# Reshaping a nanobody against an acyl carrier protein

The target, an acyl carrier protein from Streptomyces violaceorubidus: MSSSAIEKSGPDLSADELTLWLRERIAAHLAMSPDAIDVDEPLTTYGLDSIYALTVVAEIEDHLGLSLEPTVMWDRPTVSGLLEAIAAERPLAA

The starting nanobody: QVQLVESGGGLVQPGGSLRLSCVASGFTIRGFAINWFRQAPGKEREFVAGVDSKEGSTYYADSVKGRFTVSRDDAKNTVYLQMNSLKPEDTGVYYCKRPKTTYDDGLWGQGTQVTVSS

Numbering is sequential along each chain and follows no antibody scheme. Residues belong to the nanobody unless identified as the target's.

The site centred on an acidic stretch of the target containing Asp35, Asp38, Asp40 and Glu41, beside a less polar patch formed by its Met32, Ala36, Thr45 and Tyr46. The nanobody met it with all three binding loops (CDR1, CDR2 and CDR3) and part of its framework.

Every structure and binding outcome here came from computation, not from experiment. Each round applied several swaps to the best design so far, called the template.

## Round 1: Ile34 to Phe, Tyr59 to Phe, Pro99 to Ile, Lys100 to Arg

With these four swaps, predicted affinity rose, and the variant became the template. In CDR2, Phe59 kept tyrosine's contacts with target Met32 and Ser33 and also reached target Ala36, whose methyl group suits a nonpolar ring. In CDR3, Arg100 preserved lysine's salt bridge to target Asp40 and its backbone hydrogen bonds to target Asp38 and Val39. Ile99 touched only target Asp38, whereas proline had also touched target Ala36. Position 34 made no lasting contact in either form.

Elsewhere, Asn35 gained a hydrogen bond to target Tyr46, Lys54 a salt bridge to target Asp35, and Trp108 a contact with target Glu41, while Ala33 and Ser53 loosened their hold. No single swap could be credited.

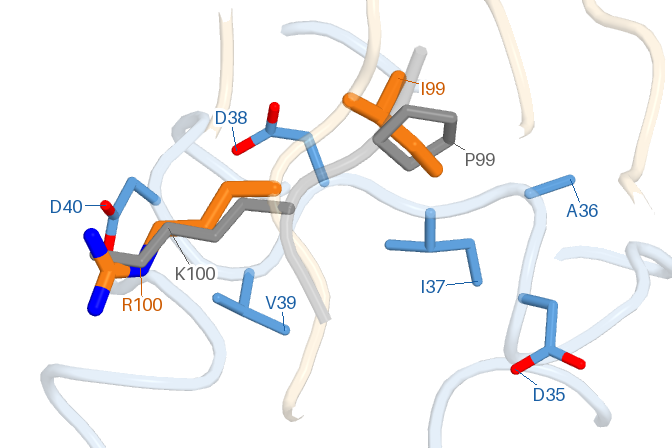
Lys100 to Arg and Pro99 to Ile beside target Asp35 through Asp40, with old side chains gray, new ones orange and target residues blue. Each close-up shows one of several predicted models, with close polar atoms joined by dashes; the text goes by what most predictions agree on, which may be fewer bonds.

## Round 2: Ile99 to Tyr, Thr102 to Gln

This pair came out far behind in the prediction, and the model could not place the nanobody reliably. Ile99 had rested against target Asp38, while Thr102 had only grazed target Thr19 and Arg23. A bulky ring at 99 may have crowded the interface, but there were no trustworthy new contacts to confirm it.

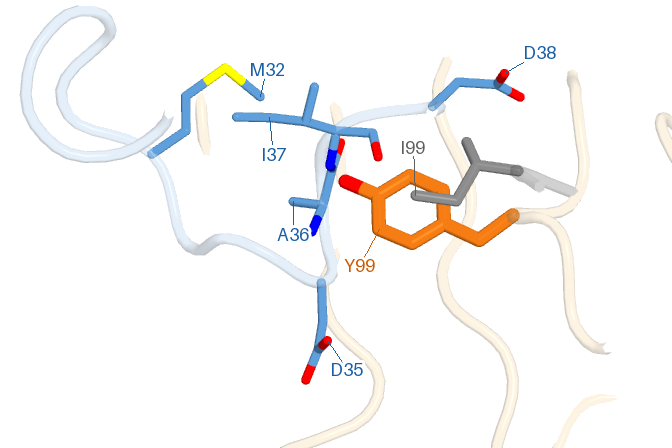
Ile99 to Tyr, overlaid on the template's pose near target Ala36, Ile37 and Asp38.

## Round 3: Asn35 to Val, Asp52 to Gln, Phe59 to Ser, Arg100 to Leu

The variant was much less likely to bind, by the model, and had no dependable orientation. Valine's side chain could not replace Asn35's hydrogen bonds to target Ala36 and Tyr46, nor could leucine form a salt bridge with target Asp40. Phe59's ring was gone too, and Asp52's hydrogen bond to target Ser33 was at risk. Any of these could have contributed.

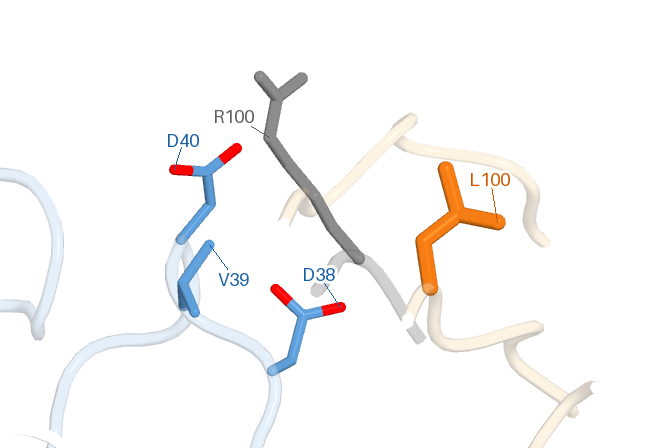
Arg100 to Leu, overlaid on the template's pose near target Asp38, Val39 and Asp40.

## Round 4: Ser53 to Arg, Phe59 to Met

These swaps underperformed badly in silico, leaving the binding geometry uncertain. Ser53 had only brushed target Asp35. Although arginine complements that acid in charge, it may have been too large, or flexible methionine may have replaced the flat ring poorly against target Met32.

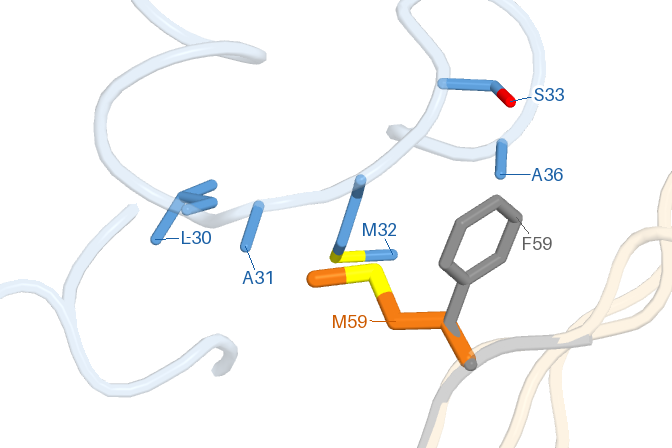
Phe59 to Met, overlaid on the template's pose near target Met32, Ser33 and Ala36.

## Round 5: Asp52 to Leu, Lys97 to Asn

Predicted affinity fell sharply, and no credible complex emerged. Lys97 had formed salt bridges with target Asp38 and Glu41, which short, neutral asparagine cannot do. Leucine likewise lacked the oxygens that let Asp52 hydrogen-bond to target Ser33. Losing these polar partnerships was a plausible cause.

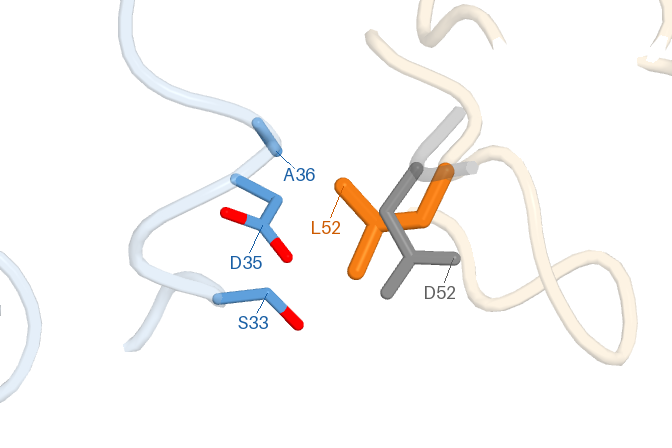
Asp52 to Leu, overlaid on the template's pose near target Ser33, Asp35 and Ala36.

## Round 6: Phe59 to Leu, Arg100 to Ser

The prediction put this variant far behind, without settling on a binding mode. Leucine kept position 59 hydrophobic but offered target Met32 no aromatic face, and serine had neither the reach nor the charge of arginine at target Asp40. The two effects could not be separated.

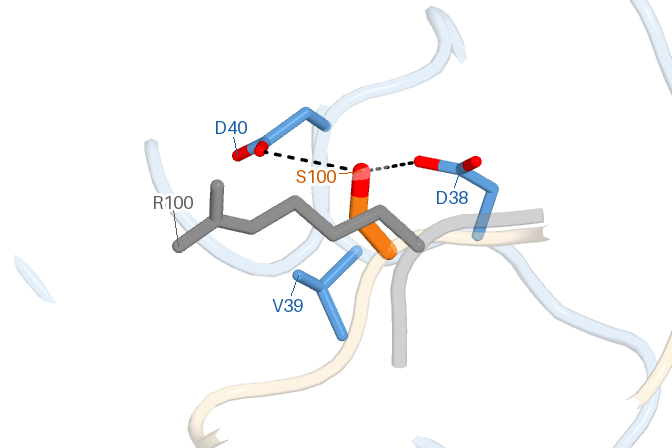
Arg100 to Ser beside target Asp38, Val39 and Asp40.

## Round 7: Ala33 to Ser, Tyr103 to Ser

The two serines outperformed the template in silico and were carried forward. In CDR1, Ala33 had scarcely reached target Asp35, whereas Ser33 hydrogen-bonded to that residue's backbone. Asp52 and Thr101 also settled against target Asp35. Serine adds a hydroxyl with little bulk, a likely advantage so close to the target's main chain. Position 103 had no persistent contact before or after, though an indirect effect on CDR3 remained possible.

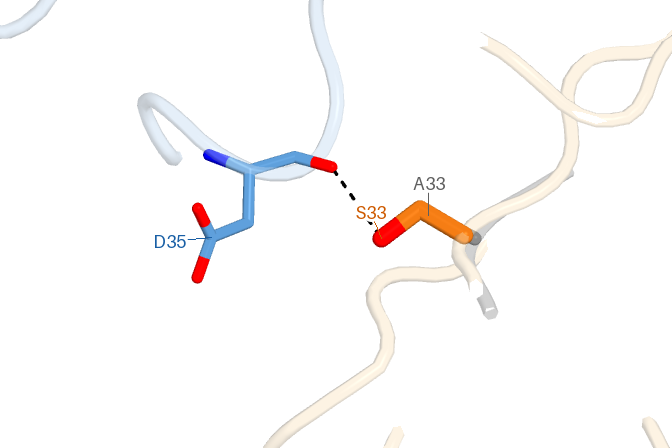
Ala33 to Ser beside target Asp35.

## Round 8: Phe59 to Gln, Ile99 to Thr, Arg100 to Glu, Thr101 to Asp

Against the new template, predicted affinity fell steeply, and the nanobody's placement was unreliable. Arg100 had paired with target Asp40 and Thr101 had touched target Asp35, so acids at these positions probably met repulsion. The other swaps reduced nonpolar surface at 59 and at 99, where isoleucine by now lay across target Ala36, Ile37 and Asp38.

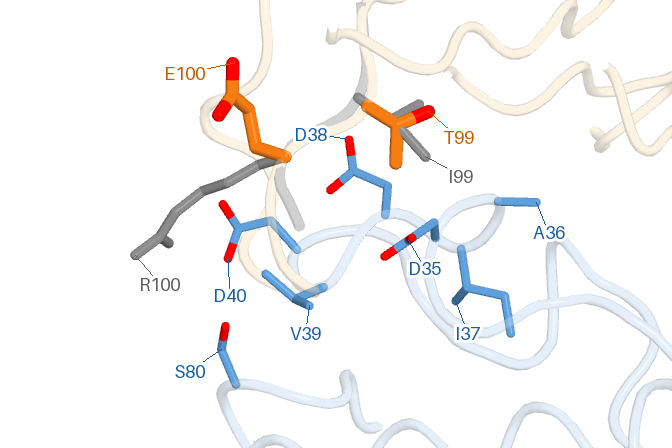
Arg100 to Glu and Ile99 to Thr, overlaid on the template's pose along target Asp35 through Asp40.

## Round 9: Ser33 to Ala, Lys54 to Ser, Phe59 to Tyr, Arg100 to Lys

This combination came out behind in the prediction. Tyr59 added a hydrogen bond to the backbone of target Ser33, though Asp52 lost its bond to that residue, and Lys100 kept the salt bridge to target Asp40. The clearest change was at target Asp35, which lost its hydrogen bond from Ser33, salt bridge from Lys54 and contact with Thr101. That looser grip may explain the decline.

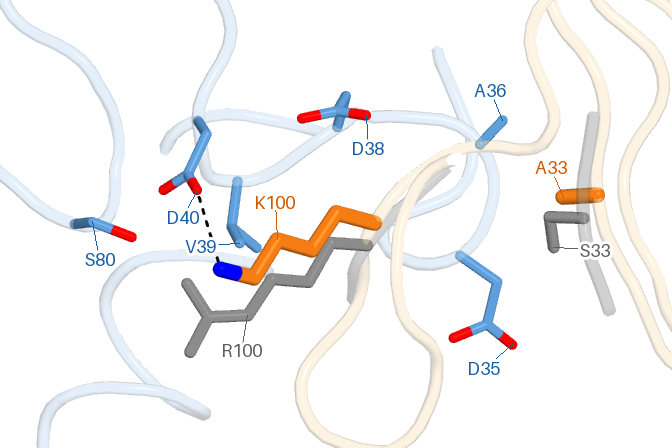
Arg100 to Lys and Ser33 to Ala near target Asp35, Asp38 and Asp40.

## Round 10: Phe59 to Tyr, Ile99 to Pro, Arg100 to Lys, Ser103 to Tyr

Restoring these starting residues made binding much less likely, by the model. Tyr59 gained contact with target Ala31 and a hydrogen bond to target Ser33, Lys100 held the salt bridge, and Tyr103 made no lasting contact. Pro99, however, did not reach target Ile37. The hydrogen bonds from Ser33 to target Asp35 and from Asn35 to target Tyr46 also vanished, as did Phe37's contact with target Thr45, suggesting that the nanobody sat differently.

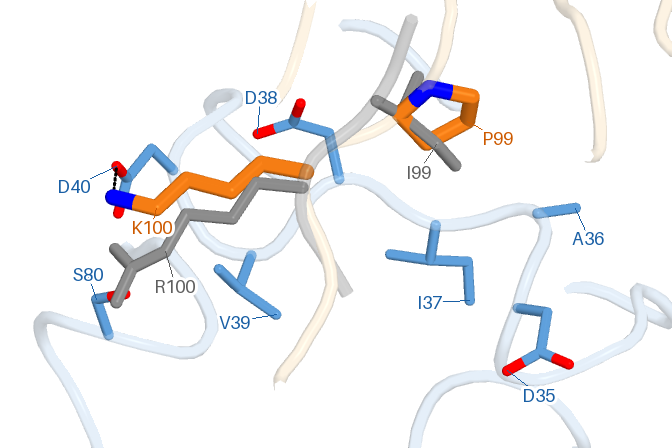
Arg100 to Lys and Ile99 to Pro along target Asp35 through Asp40.

## Round 11: Ser33 to Ala, Phe59 to Tyr, Ile99 to Pro, Arg100 to Lys

This set underperformed by a wide margin in silico. Tyr59 and Ser53 gained hydrogen bonds to target Ser33 and Asp35, respectively, and Lys100 stayed paired with target Asp40. Yet target Asp35 lost its bonds from Ser33 and Lys54, and proline again missed target Ile37. The milder decline in round 9, whose variant differed only in having Ser54 and Ile99, hinted that isoleucine mattered.

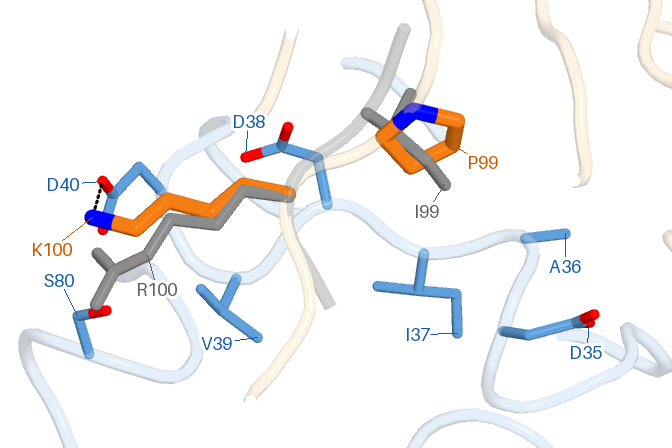
Arg100 to Lys and Ile99 to Pro near target Ala36, Ile37, Asp38 and Asp40.

## Round 12: Phe59 to Trp, Arg100 to Asn

A large fall in predicted affinity followed these swaps. Asn100 retained the backbone hydrogen bonds but offered target Asp40 only a hydrogen bond in place of a salt bridge. Trp59, despite its size, lost contact with target Ala36. Ile99 also slipped off target Ile37, and Asp52 faced the like charge of target Asp35 at close range. Poorer fit and poorer charge pairing may both have counted.

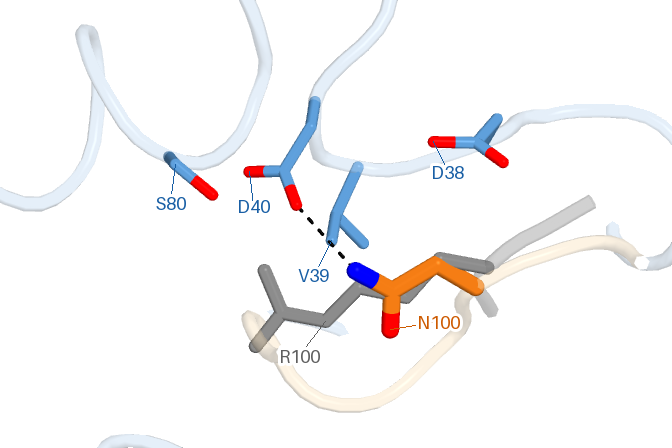
Arg100 to Asn beside target Asp38, Val39, Asp40 and Ser80.

## Round 13: Ile99 to Phe, Arg100 to Trp

The aromatic pair finished far behind in the prediction, with no convincing docked arrangement. In the template, these positions ran closely along target Ala36 through Asp40. Two large rings may have obstructed that backbone pairing, and tryptophan removed the positive charge facing target Asp40.

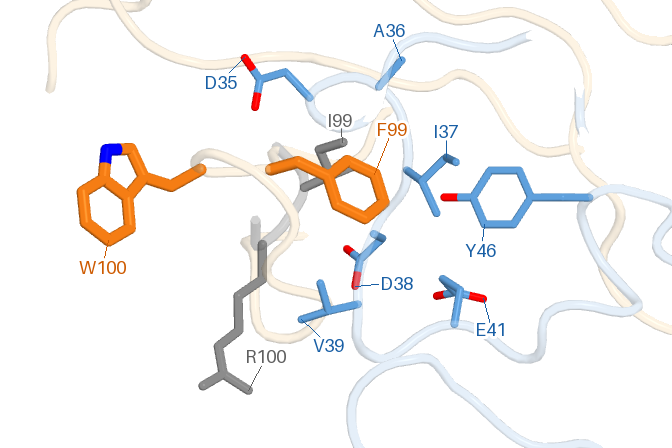
Arg100 to Trp and Ile99 to Phe, overlaid on the template's pose near target Ala36, Asp38, Glu41 and Tyr46.

## Round 14: Phe59 to Tyr, Lys97 to Ser, Ile99 to Ala, Thr102 to Ser

By the model, this variant was far less likely to bind. Ser97 lost hold of target Asp38 and Glu41, Ala99 touched only target Asp38, and Tyr59 missed target Ala36. Position 102 remained peripheral. Hydrogen bonds from Ser33, Asn35 and Asp52 were also lost, so shortening the CDR3 side chains may have unsettled the neighbouring loops.

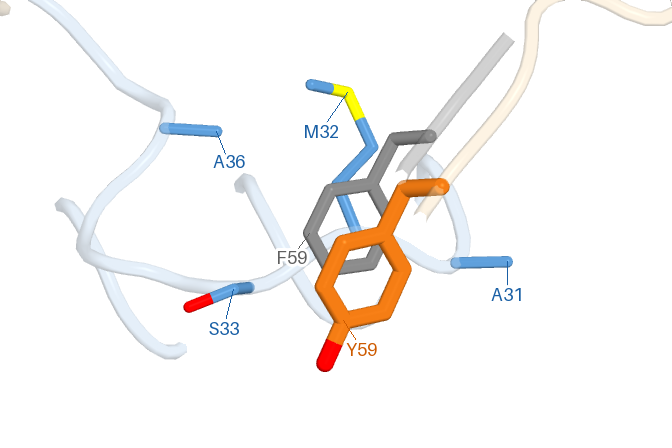
Phe59 to Tyr beside target Ala31, Met32, Ser33 and Ala36.

## Round 15: Ser33 to Val, Lys97 to Arg

Predicted affinity dropped greatly, and the complex could not be modelled with confidence. Valine lacked the hydroxyl that had bonded to target Asp35. Arginine kept the positive charge, but its broader tip may have fitted poorly at target Asp38 and Glu41. Either swap could have been responsible.

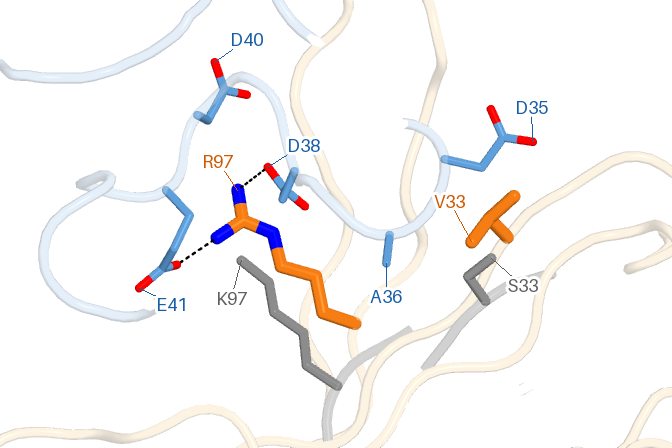
Lys97 to Arg and Ser33 to Val near target Asp35, Asp38 and Glu41.

## Round 16: Ser33 to Glu, Phe59 to Leu, Lys97 to Pro, Thr101 to Pro

In silico, these swaps underperformed severely and gave no reliable structure for the complex. Glu33 probably set a negative charge against target Asp35, while Leu59 gave up the ring and Pro97 the charge needed for salt bridges. The two prolines, one replacing Thr101 at target Asp35, may also have distorted CDR3.

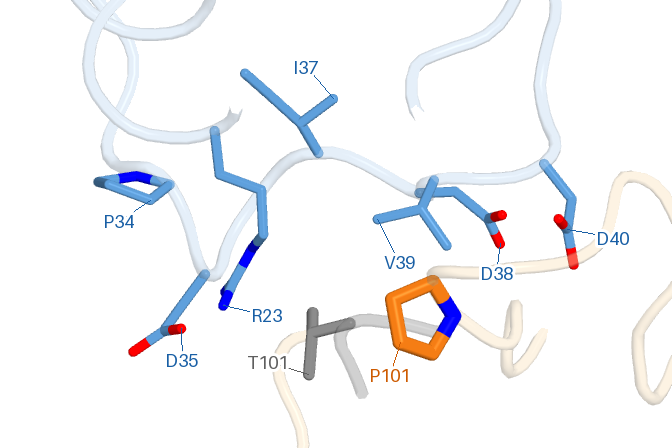
Thr101 to Pro, overlaid on the template's pose near target Arg23, Pro34 and Asp35.

## The resulting design

The best design was the template established in round 7: QVQLVESGGGLVQPGGSLRLSCVASGFTIRGFSFNWFRQAPGKEREFVAGVDSKEGSTFYADSVKGRFTVSRDDAKNTVYLQMNSLKPEDTGVYYCKRIRTTSDDGLWGQGTQVTVSS

It carried Ile34 to Phe, Tyr59 to Phe, Pro99 to Ile and Lys100 to Arg from round 1, plus Ala33 to Ser and Tyr103 to Ser. It came out far ahead of the start in the prediction, although confidence in its modelled interface was only moderate.

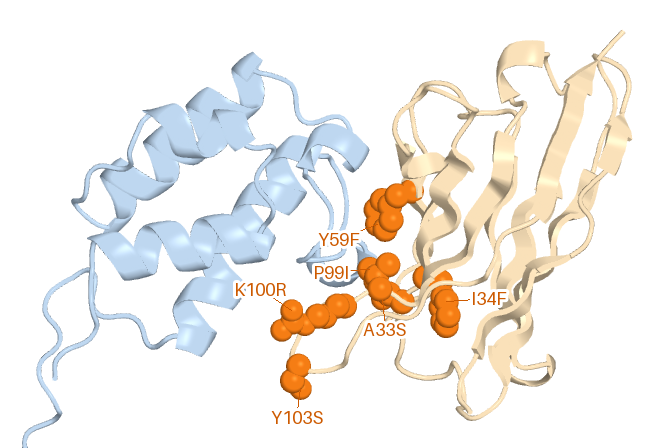
The final complex, with the target pale blue, the nanobody pale orange and side chains that differ from the start as orange spheres.

## What this target wants from a binder

The predictions favored positive charges facing the target's acids: Lys97 at target Asp38 and Glu41, Arg100 at target Asp40, and Lys54 at target Asp35. Lysine at 100 formed the same salt bridge, and either residue paired its backbone with target Val39. Small polar side chains supplied further hydrogen bonds, from Ser33 to target Asp35, Asn35 to target Ala36 and Tyr46, and Asp52 to target Ser33.

For packing, the model favored Phe59 against target Met32 and Ala36, and a medium-sized aliphatic residue, Ile99, along target Ala36 through Asp38. The framework contacts were never varied: Phe37 and Phe47 covered target Thr45 and Tyr46, while Glu44 and Arg45 paired with target Arg76 and Glu41, respectively.

Because swaps always came in groups, these preferences remain inferences. With that caution, the predictions argued against removing the positive charge at 97 or 100, adding acids opposite the acidic stretch, placing rings or small residues at 99, and replacing Ser33 or Phe59, even with apparently similar residues.